# Reshaping a minibinder's interface with a DUF1801 protein

The target is a DUF1801 domain-containing protein from Alphaproteobacteria. Its binding site spans helices, strands and loops, mixing aromatic and aliphatic surfaces with many lysines and arginines.

Target sequence: MSELEPIFAALRPLFERHARSCVVTADSPTAYYLGTHEVRAKDGYRTSFGGVEIKKNYVSAHVIPVYVHPDMLAPLSAALVKRMQGKSCFNFAKVDAPLFAELGALIDAGAARFRADGRLSP

Starting minibinder, 80 residues: SDEDEDNYSPADKASFALKDAIIGLIFADKSVSEIVKGIKDTARNELGLSEKELMKLLDDLNTFMKVMGIDIKAFFKADQ

Predicted starting complex, target first:
């Protein structure tokens, strides 16, 4: 548990800097999530931009733009790709500053792509 | 990178796959009925889960998806 809190603390700012362009949908000591400005007409659900959450054995970062635009995976390092579970989730069990910097760049690129899609505020 | 994270439980792996399927159906603008069918089809055809096993996973799935603003159990209820 103590190893996970530093990971969350390091990853949360990578999403927080996009809060102005998004809607904050969860903000707690263990979870920080952002939604887009896109709300589905047929059921009223807001689509997600992603976020970060402490799990039992790892910290999970969800970068939803990568699921929508999988071409964004092409330039990722092998090390970051190895952290992927599924199509948009990256799981971490240790602090890794260079890897987190790469993830931050991916999140920033995701925000740019979703903004170009019309899903986020300018 | 460290490969010792290969200890994901079968339930965790199933949950990861179902989360992907749900996200995909939402972004493909599918109806509630289509999302429920898609979840069930993925569980049966790709994951080999019984209906009972799927229903057991739904509590954890719903907790995760509700943080993202999606109530899966409401989808199943509305599809009745």
């Amino acid at each position: 548990m103590s190893e996970l809190e530093p990971i969350f603390a390091a990853l949360r700012p990578l999403f927080e800097r996009h809060a102005r362009s998004c809607v904050v949908t969860a903000d707690s000591p263990t979870a920080y999530y952002l939604g887009t400005h896109e709300v589905r007409a047929k059921d009223g659900y807001r689509t997600s931009f992603g976020g970060v959450e402490i799990k039992k054995n790892y910290v999970s970062a969800h970068v939803i733009p990568v699921y929508v635009h999988p071409d964004m995976l092409a330039p990722l390092s092998a090390a970051l790709v190895k952290r992927m579970q599924g199509k948009s989730c990256f799981n971490f069990a240790k602090v890794d500053a260079p890897l987190f910097a790469e993830l931050g760049a991916l999140i920033d690129a995701g925000a740019a792509r979703f903004r170009a899609d019309g899903r986020l505020s300018p | 990178s460290d490969e010792d994270e290969d200890n994901y439980s079968p339930a965790d792996k199933a949950s990861f796959a179902l989360k992907d399927a749900i996200i995909g159906l939402i972004f493909a603008d599918k109806s509630v009925s289509e999302i429920v069918k898609g979840i069930k089809d993925t569980a049966r055809n790709e994951l080999g889960l019984s209906e009972k096993e799927l229903m057991k996973l739904l509590d954890d799935l719903n907790t995760f998806m509700k943080v993202m603003g999606i109530d899966i159990k409401a989808f199943f209820k509305a599809d009745q």

All structures and binding effects described here are computed, and none has been measured. Each variant is built on the best design so far, called the baseline, and compared with it.

## The first helix and the surrounding contacts

The I23V/F27V/F64I variant's predicted grip on the target is looser than the starting design's. In the binder's first helix, Phe27 nestles among target Thr47, Ile64, Val68, Phe114 and Arg119, whereas valine reaches only Val68. Shortening binder Ile23 moves its contact from target Tyr67 to Ile64, and replacing binder Phe64 gives up packing against target His62. Lost hydrophobic surface is a likely cause, though no single mutation can be blamed.

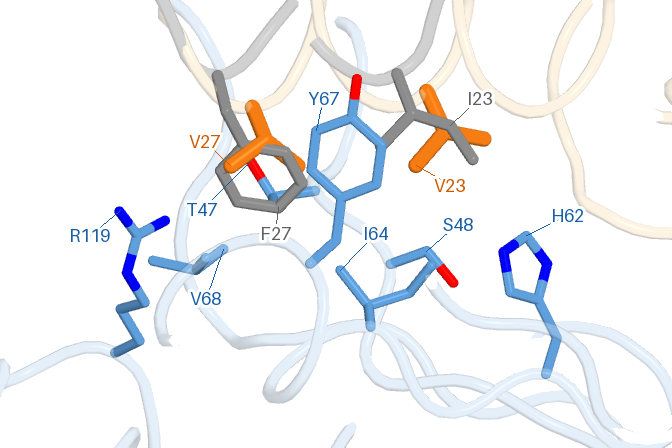
F27V and I23V near target Thr47, Ile64, Tyr67 and Val68, with old side chains gray, new ones orange and target residues blue. These views use one predicted model apiece and draw its polar contacts as dashes; the text counts only contacts that most of the models share.

Next comes I23P/L47A/M68F, which is predicted to bind far more loosely than the baseline. Originally binder Ile23 meets target Tyr67, binder Met68 meets target Tyr33, Ser48 and Ile64, and binder Leu47 has no stable partner. The variant cannot be placed reliably, so its contacts are unknown. Proline lacks the backbone NH that a helix needs and may disrupt the first helix.

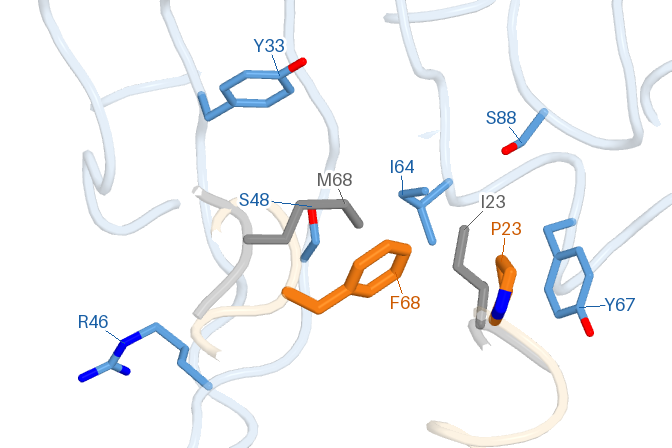
M68F and I23P, with target Tyr33, Ser48, Ile64 and Tyr67.

On this prediction, F16K/D71E would make binding weaker. Binder Phe16 rests against target Gln85. Lysine keeps that contact and adds hydrogen bonds to target Tyr58, Ser60, Gln85 and Asn91, while binder Glu71 only grazes target Tyr45. The richer contacts do not explain the loss, although stripping water from a charged lysine may cost more than its bonds repay.

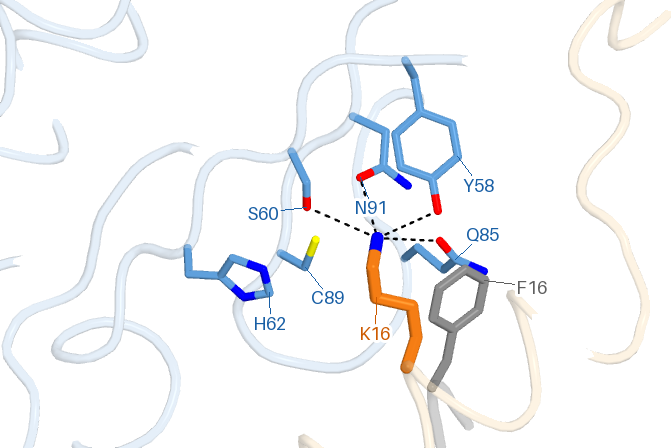
F16K among target Tyr58, Ser60, Gln85 and Asn91.

The I26V/S31F/I35M variant's modelled grip is looser, so the starting design remains the baseline. Binder Ile26 lies against target Arg40 and forms a backbone hydrogen bond with it, but valine merely brushes it. Binder position 35 skims Arg40 before and after. Gains elsewhere, including binder Phe31 against target Lys42 and a salt bridge from binder Asp29 to Arg40, apparently do not compensate.

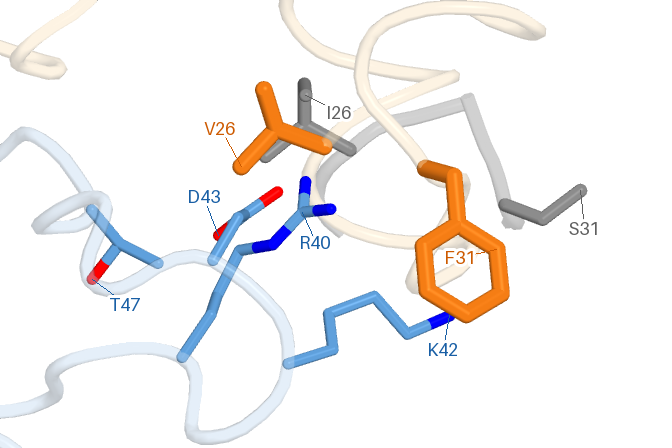
I26V and S31F beside target Arg40, Lys42 and Thr47.

## The fourth helix and target Tyr33

With K66P/G69W, the result is a tighter predicted binder, which becomes the baseline. Binder Lys66 has no lasting target contact, while proline sets its nonpolar ring against target Tyr33, a contact that binder Val67 gives up. Binder Gly69 grazes target Tyr45, but tryptophan finds no stable partner. Binder Val32 also gains contact with target Asp43. Proline offers the more visible explanation, but neither mutation is tested alone.

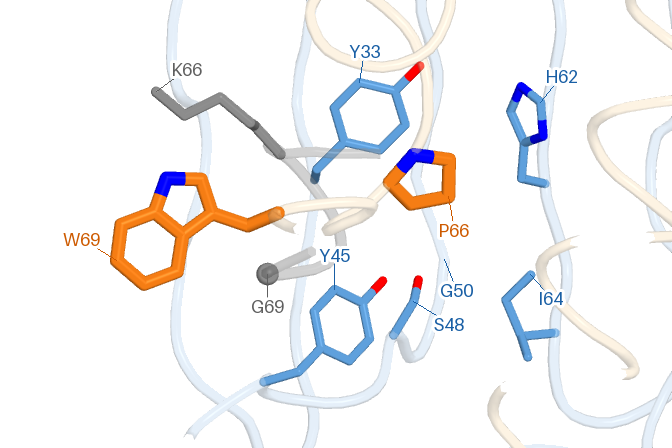
K66P and G69W near target Tyr33 and Tyr45, with the old binder laid onto the new pose.

## Along the first helix and its flanking loops

By prediction, I23S would weaken binding. In this baseline, binder Ile23 touches both Ile64 and Tyr67 of the target. Serine keeps only Tyr67, and binder Asp20 loses its packing against that ring. A small polar side chain seems a poor match for this hydrophobic patch.

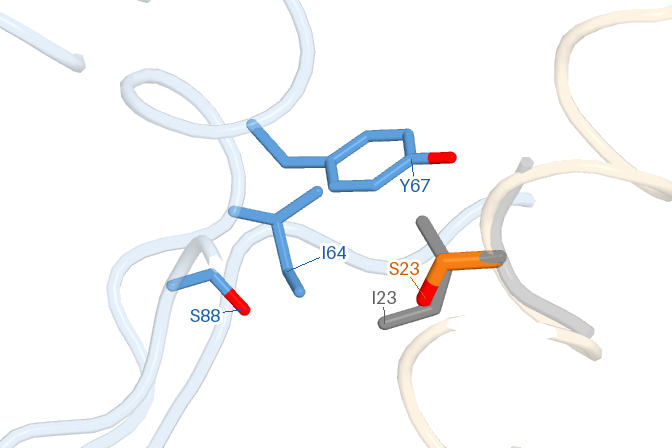
I23S beside target Ile64 and Tyr67.

The D2N/I23M/K30A variant's computed grip is about the same as before, and it is not kept. Binder Met23 preserves the contacts with target Ile64 and Tyr67, consistent with a need for nonpolar bulk. Binder Ala30 retains the hydrogen bond to target Arg40, which uses the binder's backbone. Binder position 2 lets go of target Lys82, and binder Asp20 loses contact with target Tyr67 and Gly86, without evident net cost.

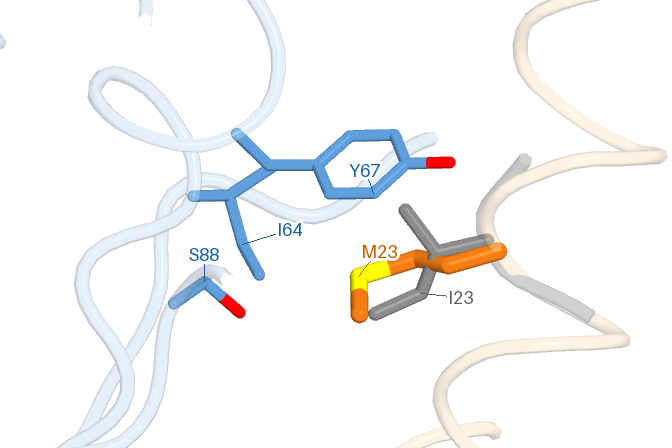
I23M with target Ile64, Tyr67 and Ser88.

The next mutation is I22F, and it yields a tighter predicted binder. Binder Ile22 makes no sustained target contact, whereas phenylalanine reaches target Tyr45, and binder Ile26 gains packing against target Arg40. Here the gain belongs to one mutation, probably because the longer aromatic side chain can meet a tyrosine ring that isoleucine misses. Phe22 joins the baseline.

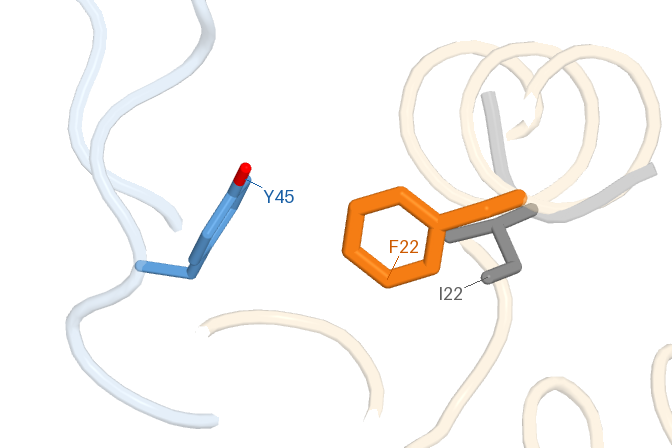
I22F beside target Tyr45.

In the model, F16N would make binding weaker. Binder Asn16 still lies against target Gln85 and adds a hydrogen bond to it, but the binder shifts and its Asp6 loses a salt bridge to target Arg83. As with lysine here, extra hydrogen bonding accompanies a poorer result, suggesting that the broad phenyl ring helps seat the helix.

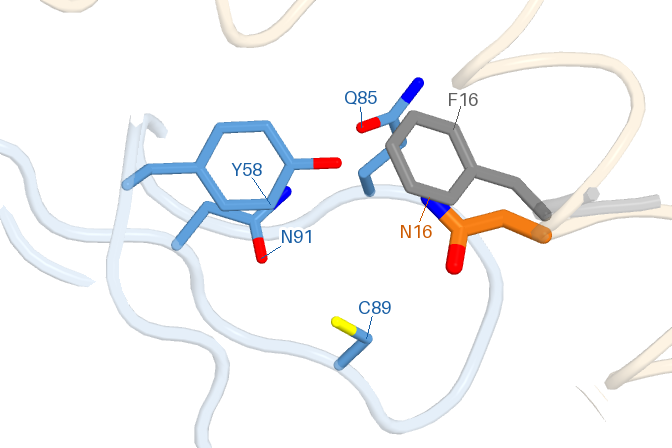
F16N near target Tyr58, Gln85, Cys89 and Asn91.

The K30L/N62D variant's predicted hold is essentially unchanged, and the baseline stays. Binder Leu30 keeps the backbone hydrogen bond to target Arg40, as lysine and alanine do, so the side chain appears to matter little. Binder position 62, in the third helix, has no stable target contact in either form.

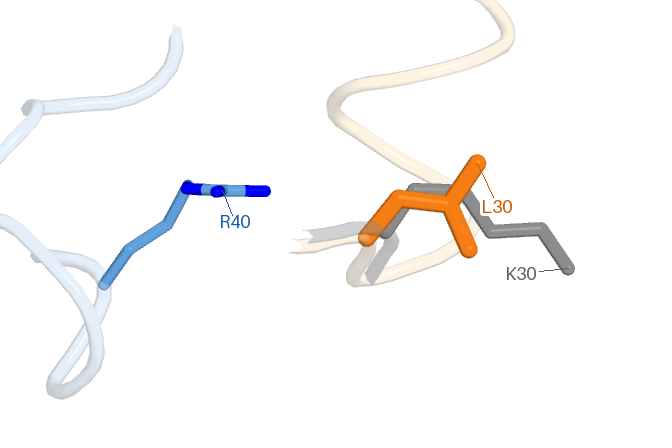
K30L beside target Arg40.

For D12E/T63I, the resulting binder is predicted to be about as tight as the baseline and is set aside. Binder Glu12 preserves aspartate's hydrogen bond to target Tyr58, though not its packing, so either acid seems to serve. Binder position 63 makes no regular target contact before or after.

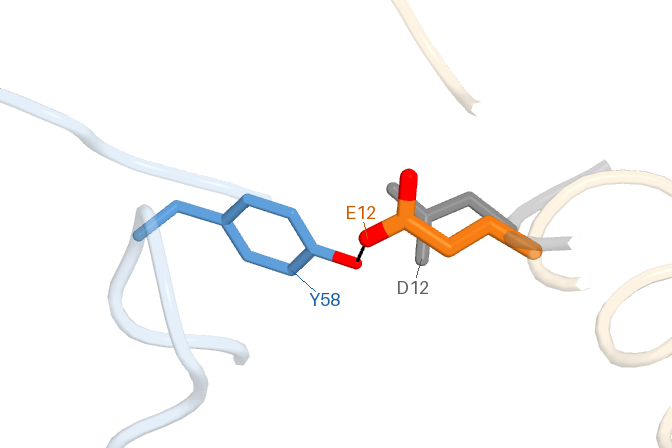
D12E beside target Tyr58.

On this prediction, D6Y/D20Q/W69Y would make binding far weaker. Binder Asp20 fits against target Tyr67, Gly86 and Lys87, hydrogen bonding to the Lys87 backbone and, through its own backbone, to Tyr67. Glutamine retains only packing against Lys87. The binder shifts, and its Gly24 also loses a hydrogen bond to Tyr67. Binder Tyr6 trades a salt bridge for hydrogen bonds and packing around target Arg83 and Asn91, while binder position 69 loses a faint contact with target Lys55. Disruption around Asp20 is a plausible cause, though it is not isolated.

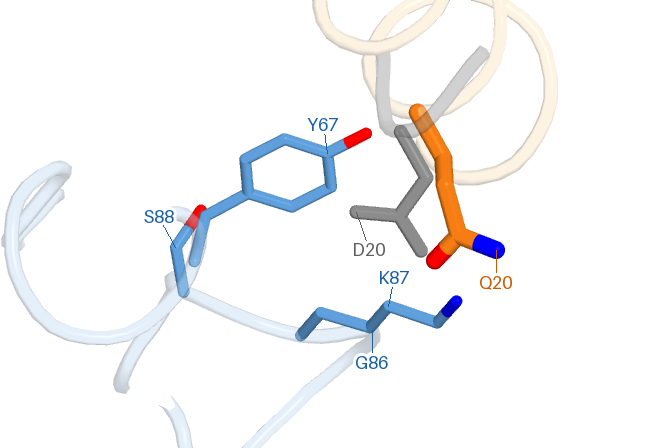
D20Q with target Tyr67, Gly86 and Lys87.

## The N-terminal loop and the later helices

The E3I/N62D/M65D variant's predicted grip is tighter, and all three mutations enter the baseline. Binder Glu3 has no stable partner at this stage, but isoleucine tucks against target Tyr58, Asn91 and Ala93, with a backbone hydrogen bond to target Arg83. Binder Asp2 takes over the Arg83 salt bridge from binder Asp6.

Where binder Met65 only skims target Glu53, aspartate forms a salt bridge with target Lys55, despite the like charge of Glu53 nearby. Binder Asp62 again finds no partner. Both the nonpolar packing and the charge pairing may contribute, in unknown shares.

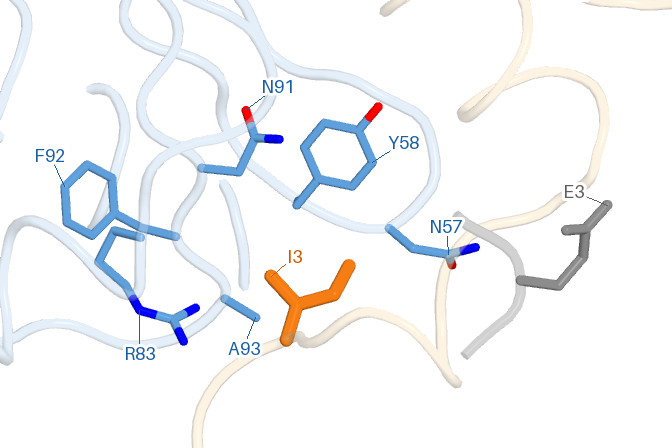
E3I near target Tyr58, Arg83, Asn91 and Ala93, with the old binder laid onto the new pose.

M68F alone is expected to leave binding about the same, and it is not adopted. Binder Met68 now only brushes target His62, while phenylalanine lies against both His62 and Tyr33, with no evident benefit. This hints that M68F was not the main problem in I23P/L47A/M68F, although the baseline has since changed.

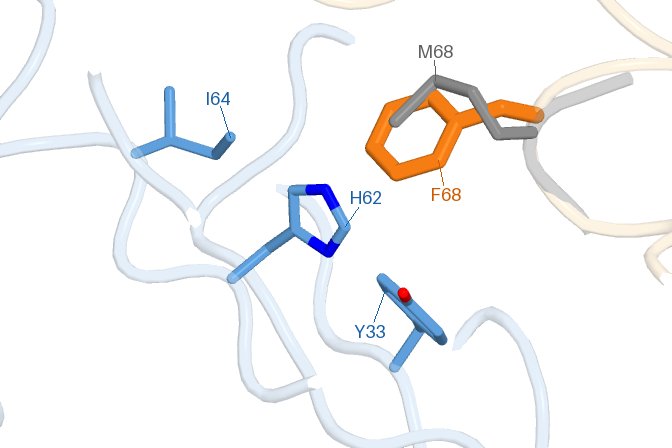
M68F among target Tyr33, His62 and Ile64.

The L47V/M68F variant's modelled grip is neither clearly tighter nor looser, so the baseline stands. Binder position 47, in the second helix, has no regular target contact with either side chain. This time binder Phe68 has none either, suggesting that its aromatic contacts are easily lost.

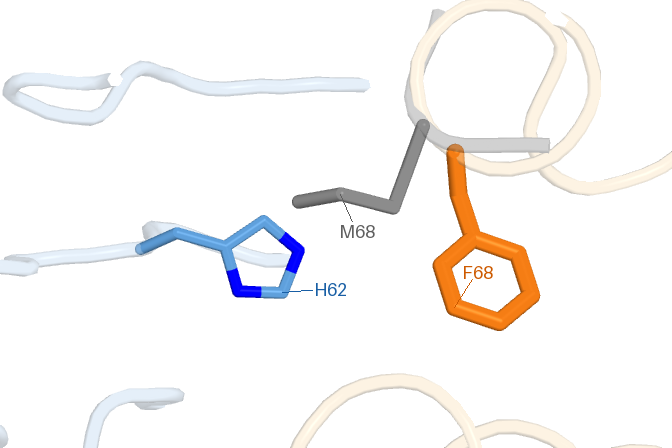
M68F near target His62.

## Around target Tyr58 and the Gln85 loop

With I3D/F16L/D20I, the binder is predicted to be far looser than the baseline. Binder Asp3 loses the contacts that isoleucine makes, and neighbouring Asp2 releases target Ala93 and Lys94. Binder Ile20 keeps target Tyr67 and Gly86 but loses Lys87, whose backbone a hydrocarbon side chain cannot hydrogen bond. Binder Leu16 still meets target Gln85 and adds Cys89. Positions 3 and 20 show the clearest damage, but the three effects cannot be separated.

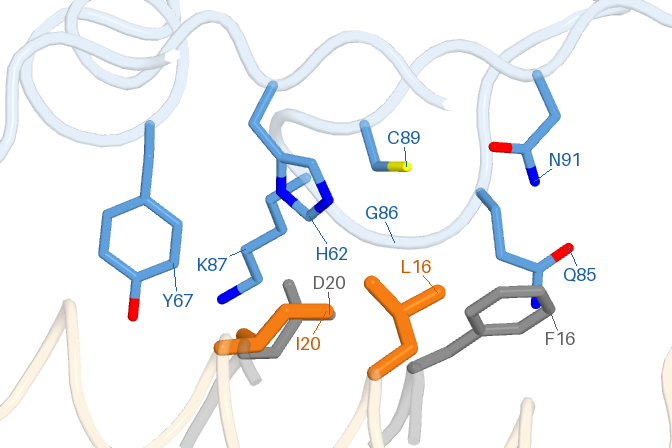
D20I and F16L with target Tyr67, Gln85, Lys87 and Cys89.

## The whole interface

The best design carries E3I/I22F/N62D/M65D/K66P/G69W and is predicted to bind far better than the starting design, with a confidently modelled interface.

Its sequence: SDIDEDNYSPADKASFALKDAFIGLIFADKSVSEIVKGIKDTARNELGLSEKELMKLLDDLDTFDPVMWIDIKAFFKADQ

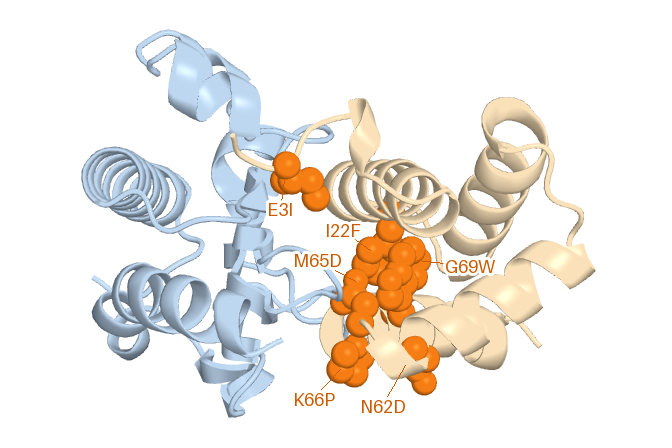
The final complex, with the target pale blue, the binder pale orange and side chains that differ from the start as orange spheres.

The predictions favor a first helix with substantial nonpolar side chains: binder Phe16 against target Gln85, binder Phe22 against target Tyr45, and isoleucine or methionine at binder position 23 against target Ile64 and Tyr67. Single mutations support the importance of these positions. Combined mutations suggest also keeping binder Phe27 in the pocket around target Val68 and Phe114, binder Ile26 beside target Arg40, and binder Asp20 at the target Lys87 backbone.

Outside that helix, the predictions favor a hydrophobic binder residue 3 near target Tyr58 and Ala93, and acids at binder positions 2 and 65 facing target Arg83 and Lys55. Binder Pro66 and Trp69 are favored as a pair, although neither holds a stable target contact in the final model. Binder positions 12, 30, 62, 63 and 68 appear more tolerant. The changes to avoid are shrinking the first helix's hydrophobic side chains, placing proline within it, and trading its nonpolar packing for polar groups, even when these add hydrogen bonds.